# Side-chain swaps in a nanobody against riboflavin kinase

The nanobody covered a surface of riboflavin kinase made up of several strands, the loops around them and one face of a helix. All structures and binding effects here were modeled, and none has been tested experimentally.

Target: MAALSAVCQRSLQALQPPAKLAGTVVHGFGRGSAQLGFPTANLAINWAEQLDTLTDEERDVRRFVDENRTGIYAAWAQVASGADRGVYKVAMSVGWNPHFGDLERKTIEAWLLHDFEADFYDQRLKLVVVGYVRPELKFDSFDELIREIRADGDFCGAALDGHAAWPADAHFAAP

Starting nanobody: EVQLVESGGGLVQAGGSLRLSCVASGISYSPPFMAWYRQPPGNERDWVATIALGEYAYADSVKGRFTVSRDNAKNTLYLQMNSLEPEDTATYYCWDIRRDIWGQGTLVTVSS

Predicted starting complex, target first:
């Protein structure tokens, strides 16, 4: 981190147990862009008011965001219904989206540390969320924001080496 | 083909508020990396704000007055603009950073 600035402190605070999640990605970006080094996928969240009307998977995701703080998490992920079904390292953002006069809702974005041959659509994404890395922050510039996002990926990539048993977990074997 | 369509611009008195919307059409909205820019009359586009993965950055000239947010269920990015000043007069554009796609713009005029 040469010239920047806002030094985010990163550590891996393990979830006990890790959270096992699955859901739909409507559009996953299979390649990194010039400003990011990573594919990304947005995990759909069903915000229905009564949890008992949700599917088991939708309910697990809702409980996760309801019970856990926003910020950056380290995880393993699989695009389970796609052509490339490998289990890859992920920096996962749980974000808070407040604005005036509208409902505030959390989002889940996964940055897969693997380049796919193409974008993917309407695919099943499975996650094993290993730990919490850092809280949400505000940044002073566009360049700073992008740089720190890349640093999240680098940190998660290194930290997950210590948690490499999870790709073999049964969660990734089931459809 | 993905298109971004801004709306909500108009004429407002100094001190007033407006909320701009940017709706993605054509495919599912990808929320991770979006920005607002503005182009004052006769000038180049200036960065206003960015939202990326729940993280925010704002230009100094708008901090405390403008807020970026989004509604993934509606594929919509918002820019809430409060305490508007004549210097905020510009055409406002949203930008999908990953796709490198810009909207057509929406004009905001702030009268003194």
């Amino acid at each position: 981190m040469a010239a920047l600035s806002a030094v985010c402190q990163r550590s891996l605070q393990a979830l006990q147990p890790p959270a096992k999640l699955a859901g739909t990605v409507v559009h996953g970006f299979g390649r990194g862009s010039a400003q990011l080094g990573f594919p990304t996928a947005n995990l759909a969240i069903n915000w229905a008011e009564q949890l008992d009307t949700l599917t088991d998977e939708e309910r697990d995701v809702r409980r996760f965001v309801d019970e856990n703080r926003t910020g950056i998490y380290a995880a393993w992920a699989q695009v389970a219904s796609g052509a490339d079904r490998g289990v890859y390292k992920v920096a996962m953002s749980v974000g808070w989206n407040p604005h005036f006069g509208d409902l505030e809702r959390k989002t889940i974005e996964a940055w897969l540390l693997h380049d796919f041959e193409a974008d993917f659509y309407d695919q099943r994404l499975k996650l094993v969320v290993v730990g919490y890395v850092r809280p949400e922050l505000k940044f002073d510039s566009f360049d700073e924001l992008i740089r720190e996002i890349r640093a999240d990926g680098d940190f998660c990539g290194a930290a997950l080496d210590g948690h490499a048993a999870w790709p073999a977990d049964a969660h990734f074997a089931a459809p | 083909e993905v298109q971004l369509v801004e709306s909500g611009g108009g004429l407002v008195q100094a001190g007033g508020s407006l909320r701009l919307s940017c709706v993605a059409s054509g495919i599912s909205y990808s929320p991770p990396f979006m920005a607002w820019y503005r182009q004052p009359p006769g000038n180049e586009r200036d960065w206003v704000a960015t939202i990326a993965l729940g993280e925010y950055a704002y230009a100094d000239s708008v901090k405390g007055r403008f807020t970026v947010s989004r509604d993934n269920a509606k594929n919509t990015l918002y820019l809430q603009m409060n305490s508007l000043e004549p210097e905020d007069t510009a055409t406002y554009y949203c930008w999908d950073i990953r796709r490198d796609i810009w909207g057509q713009g929406t004009l905001v005029t702030v009268s003194s």

Numbering runs sequentially along each chain and follows no antibody scheme. Every swap was made in the nanobody and compared with the template, meaning the best design up to that point.

## Trial 1: G54F + Y56N

Looking at G54F + Y56N, the predicted binding verdict was strongly unfavorable. In CDR2, G54 had only grazed target S93, G95 and E136, while Y56 had hydrogen-bonded to the backbones of target W96 and F139. The variant could not be docked reliably. Crowding at 54 or the shorter side chain at 56 could have been responsible.

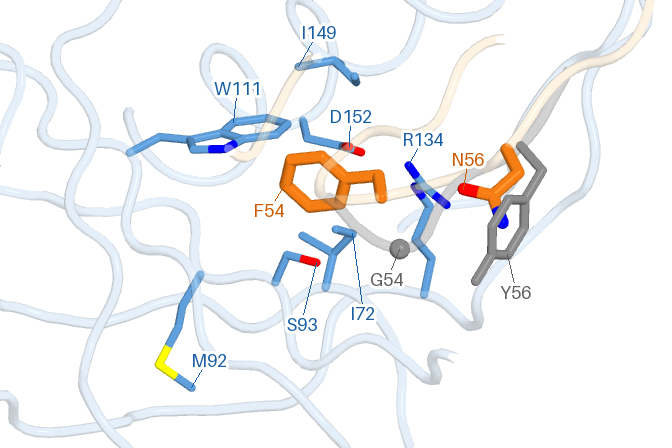
G54F + Y56N overlaid on the template's pose near target S93, W111 and R134, with old side chains gray, new ones orange and target residues blue. These views use one predicted model apiece and draw its polar contacts as dashes; only those that persist from model to model count as bonds in the text.

## Trial 2: G54D + I97Q

In silico, the G54D + I97Q variant's affinity fell far below the template's, and no dependable pose emerged. I97 in CDR3 had rested against target F142. Glutamine may have been too polar for that ring, although adding a charge at 54 was an equally plausible cause.

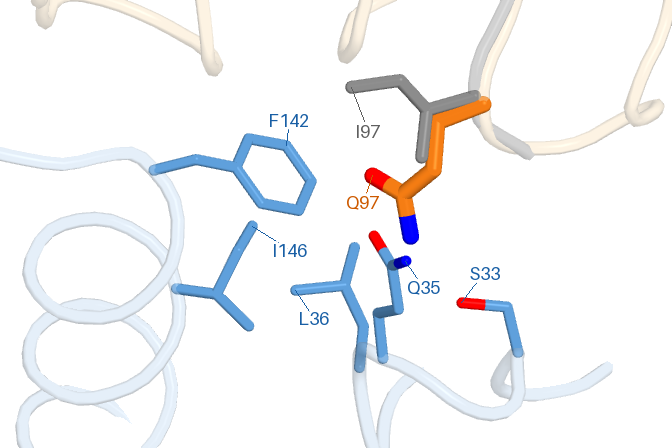
I97Q overlaid on the template's pose near target Q35, L36 and F142.

## Trial 3: G54Y + E55L

The G54Y + E55L variant showed much poorer predicted binding, with no trustworthy placement. E55 in CDR2 had formed a salt bridge with target R134 and a hydrogen bond to the L137 backbone, and leucine's side chain can do neither. Still, all three pairs so far had replaced G54, suggesting a need for glycine's small size or flexibility.

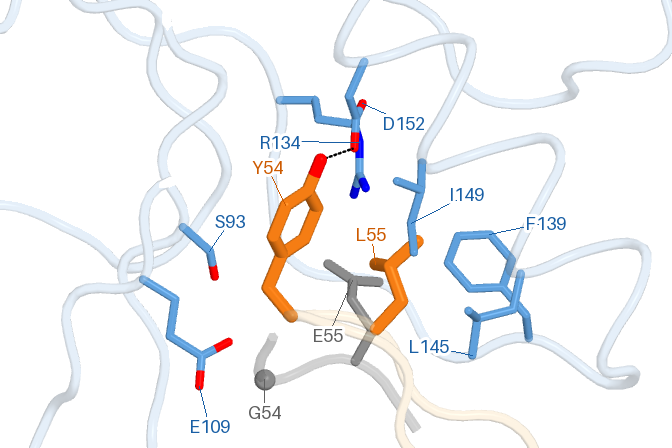
G54Y + E55L near target S93, R134 and F139.

## Trial 4: F33N

For F33N, the modeled verdict was heavily unfavorable. F33 in CDR1 had lain against target L36 and T40, and with asparagine the complex had no convincing pose. A small amide presumably could not replace the ring's nonpolar surface.

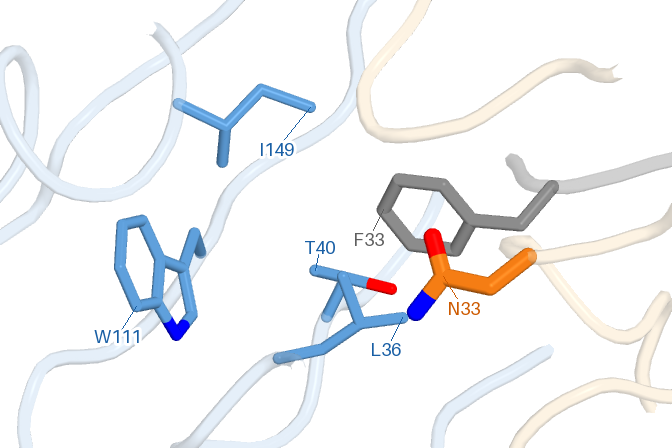
F33N beside target L36, T40 and W111.

## Trial 5: R98Q

Computed affinity improved with R98Q, which became the template. R98 in CDR3 had touched target F29 and hydrogen-bonded to T40 and the backbones of R31 and F38. Glutamine gave up the R31 bond, kept the rest and added hydrogen bonds from its own backbone to target S33. The shorter, neutral side chain probably let CDR3 settle closer to this loop.

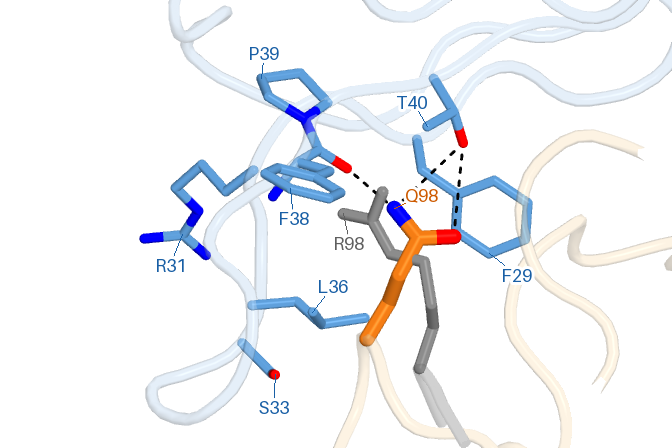
R98Q among target F29, S33, F38 and T40.

## Trial 6: Y56R + I97V

The Y56R + I97V variant showed essentially unchanged predicted binding and was not adopted. Arginine preserved Y56's hydrogen bond to the target W96 backbone but lost the contact with P98. Valine stayed against target F142 and reached L36, while losing touch with S33 and Q35. Each replacement seemingly retained its position's main job.

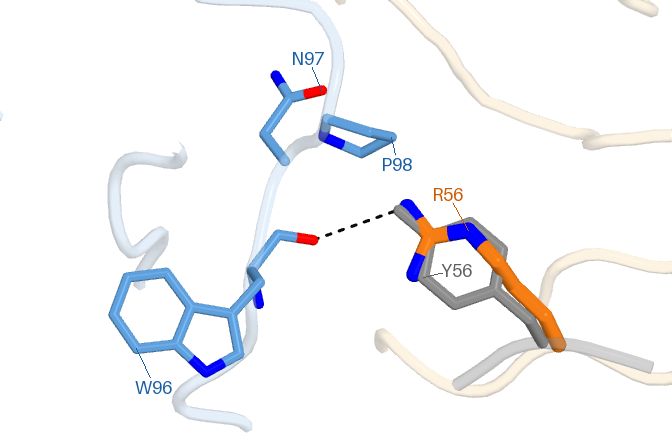
Y56R beside target W96, N97 and P98.

## Trial 7: Y29F + P31L

Looking at Y29F + P31L, the predicted verdict was favorable, and both CDR1 swaps entered the template. Binder residue 29 moved from target H27 and F29 to V26, a nonpolar partner suited to phenylalanine. Position 31 had no lasting target contact before or after. These contacts did not clearly explain the gain.

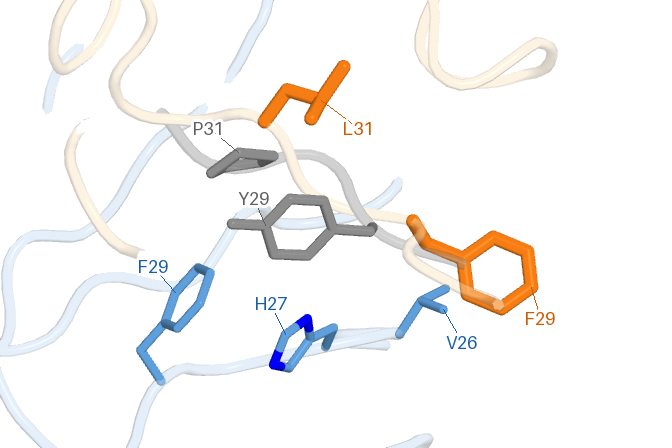
Y29F + P31L near target V26, H27 and F29.

## Trial 8: L53I + Y56F

In silico, affinity dropped sharply with L53I + Y56F. At 53 in CDR2, isoleucine kept leucine's contacts with target W111 and I149 and its backbone bond to S93, but lost T40. F56, lacking a hydroxyl, touched target P98 and no longer bonded to W96. Altered branching at 53, the missing bond or both may have hurt.

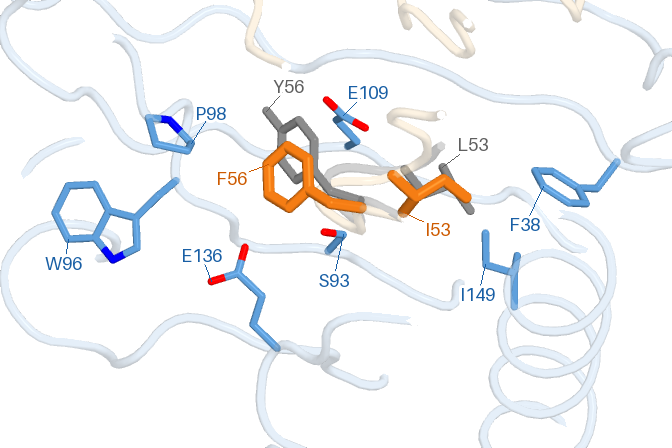
L53I + Y56F near target S93, W96, P98 and I149.

## Trial 9: L53N

The L53N variant showed far weaker modeled binding. The backbone bond to target S93 survived, but leucine's packing against T40, W111 and I149 disappeared. Binder E55 also ended up near the like-charged target D152. This largely hydrophobic pocket apparently needed a nonpolar occupant.

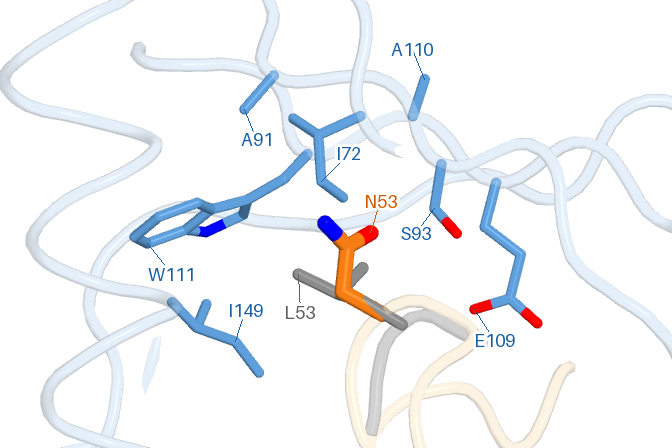
L53N among target I72, S93, W111 and I149.

## Trial 10: T50W

The predicted verdict on T50W was strongly unfavorable, and the model could not position the binder with confidence. T50 in CDR2 had nestled against F142 and L145 on the target helix. Tryptophan suits such neighbors chemically, so its bulk was the likely problem.

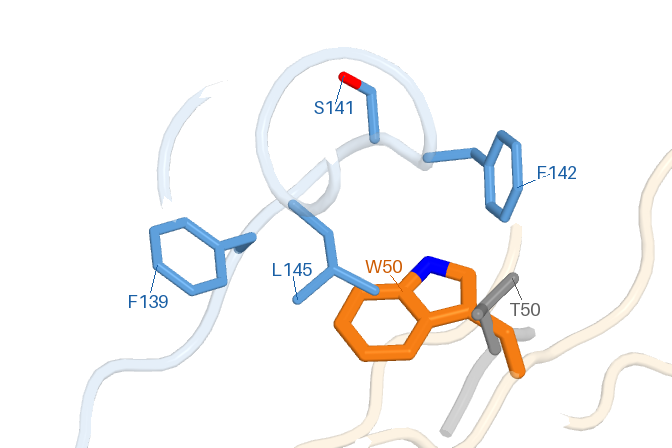
T50W near target F139, F142 and L145.

## Trial 11: F33K

With F33K, computed affinity declined steeply and no reliable complex formed. Lysine put a charge where phenylalanine had met target L36 and T40. Together with F33N, this suggested that the site favored a large hydrophobic group.

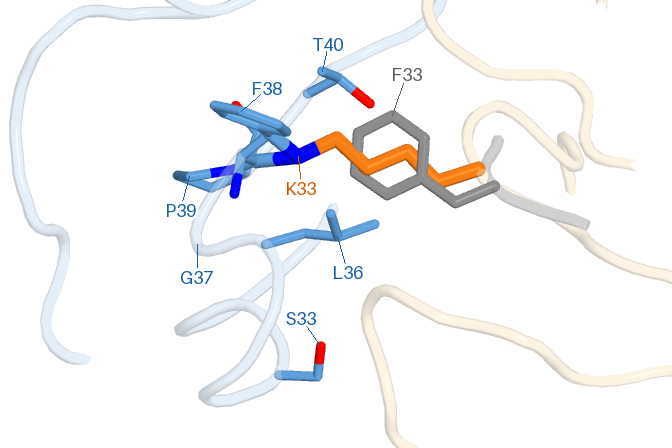
F33K near target L36, F38 and T40.

## Trial 12: Y58N

The Y58N variant showed poorer predicted binding. Y58 in CDR2 had shared a backbone-to-backbone hydrogen bond with target F139, whereas asparagine only brushed F139 and D140. Since that bond involved no side chain, tyrosine may have helped by holding the binder's strand in place.

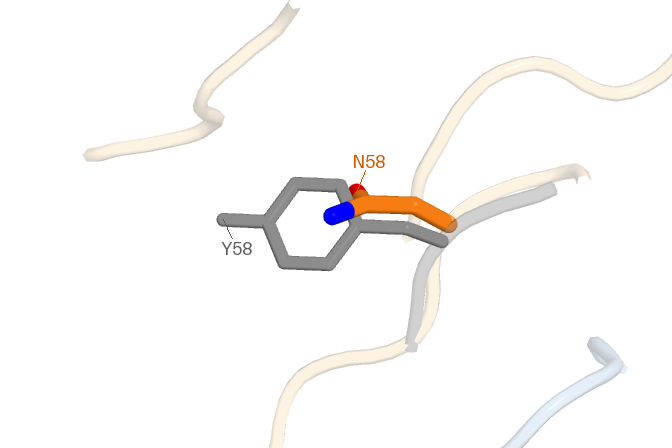
Y58N, with no target residue near enough to be drawn.

## Trial 13: S28G + E55Q

For S28G + E55Q, the modeled verdict was favorable, and the pair was carried forward. Q55 replaced the salt bridge to target R134 with a hydrogen bond, bonded to the L137 backbone and stayed against F139, L145 and I149. A neutral amide plausibly suited these partly nonpolar surroundings. Residue 28 in CDR1 remained marginal, but binder F33 now reached target W111 and framework N75 bonded to target H27. Neither swap was tested alone.

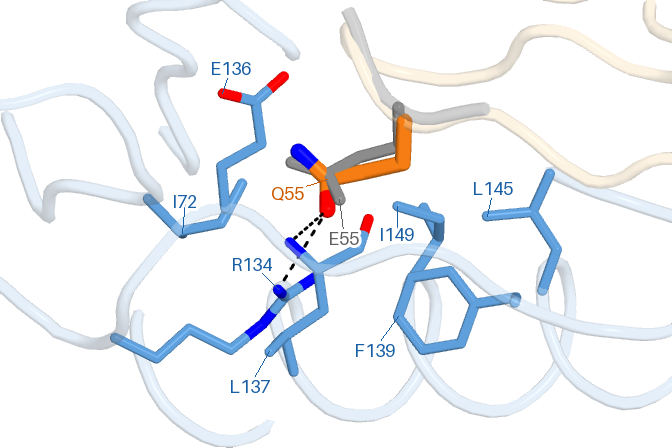
E55Q among target R134, L137, F139 and L145.

## Trial 14: I27V

In silico, the I27V variant's affinity was on par with the template's, so I27 stayed. Both side chains at this CDR1 position leaned on target Y121, which apparently did not need the extra carbon.

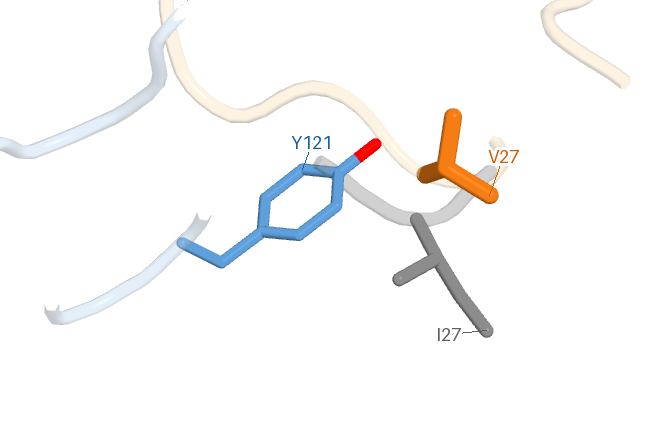
I27V beside target Y121.

## Trial 15: L53M + A57P

The L53M + A57P variant showed much worse predicted binding. Methionine still met target W111 and I149 but lost I72, and proline kept alanine's contacts with target F139 and L145. Nearby, binder A52 left target L145 and Q55 lost its bond to R134. Either swap could have distorted CDR2.

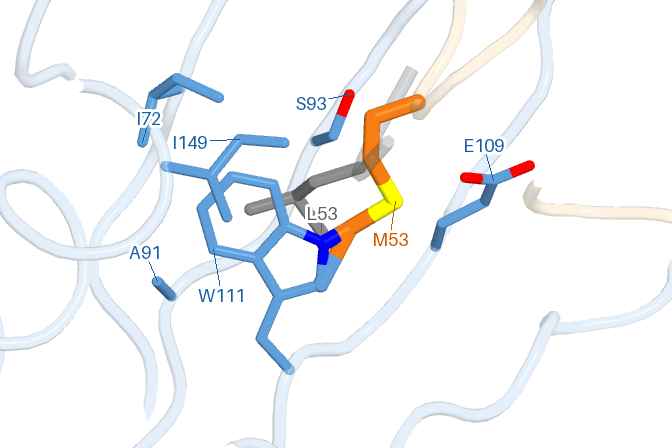
L53M among target I72, S93, W111 and I149.

## Trial 16: P32K + Q98F

Looking at P32K + Q98F, the computed verdict was heavily unfavorable. K32 in CDR1 kept proline's contact with target T40 and added H27, A41 and N42. F98 lay against target F29, G32 and S33, but glutamine's hydrogen bonds to S33, L36 and F38 were gone. That loss was a plausible cause, though removing the proline may also have loosened CDR1.

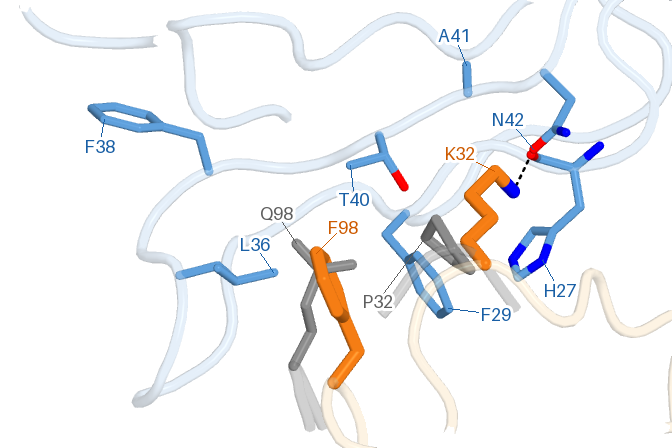
P32K + Q98F near target H27, F29, F38 and T40.

## Trial 17: I27P + S30M

Modeled affinity with I27P + S30M roughly matched the template's, and neither swap was kept. Proline made only glancing contact with target Y121. M30 in CDR1 lost serine's hydrogen bond to target T40 but bonded through its backbone to H27. New contacts elsewhere, including binder L31 against target F29, may have offset the losses.

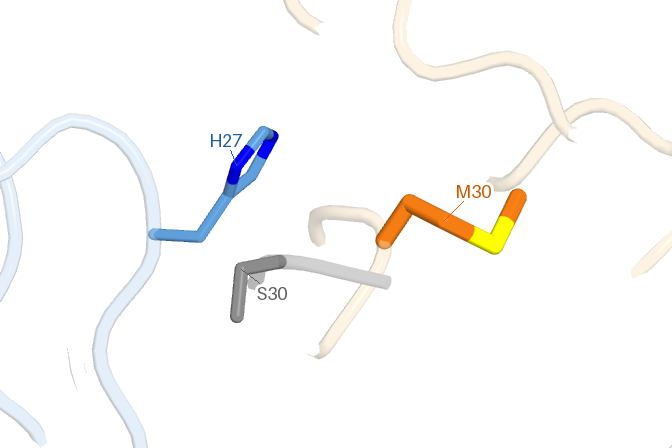
S30M beside target H27, with the earlier binder overlaid on the new pose.

## Trial 18: F29Y + I97L

The F29Y + I97L variant showed about the same predicted binding, leaving the template in place. Binder residue 29 lost its backbone bond to target H27. L97 let go of target Q35 but kept the F142 contact and the backbone bond to S33, consistent with this site accepting various aliphatic side chains.

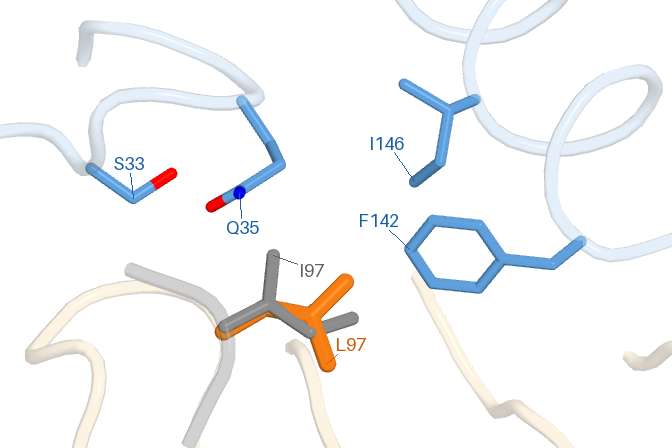
I97L near target S33, Q35 and F142.

## What the predictions favor

The best design came from trial 13 and carried S28G + Y29F + P31L + E55Q + R98Q. Its predicted binding was far better than the starting nanobody's, with moderate confidence in the modeled interface.

Final nanobody: EVQLVESGGGLVQAGGSLRLSCVASGIGFSLPFMAWYRQPPGNERDWVATIALGQYAYADSVKGRFTVSRDNAKNTLYLQMNSLEPEDTATYYCWDIQRDIWGQGTLVTVSS

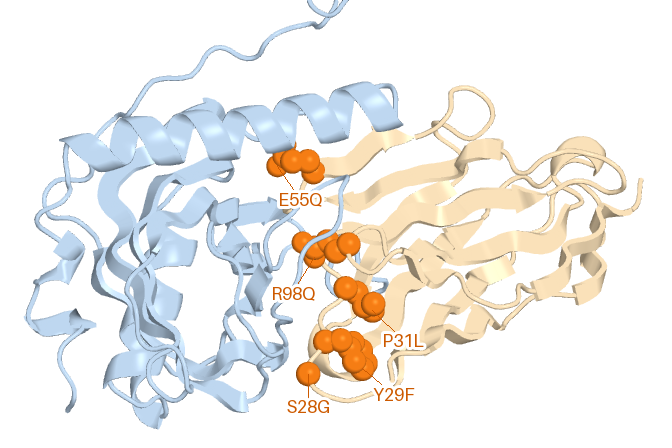
The final complex, with the target pale blue, the binder pale orange and the changed side chains as orange spheres.

The predictions favored a hydrophobic center: binder F33 against target L36, T40 and W111, and L53 in the pocket lined by I72, W111 and I149. Beside target F142, they favored a compact residue at 50 and an aliphatic one at 97.

Around that center, they favored hydrogen bonding: glutamine at 98 for the target's S33 to F38 loop, glutamine at 55 for R134 and L137, and a donor at 56 for the W96 backbone. The evidence for 55 and 56 came only from paired swaps. Binder positions 27 to 31 appeared more forgiving.

The modeled results argued against asparagine or lysine at 33, asparagine at 53 or 58, and tryptophan at 50. Every variant that replaced G54 or L53 also fared much worse, so both looked best left alone, though G54 was never changed by itself.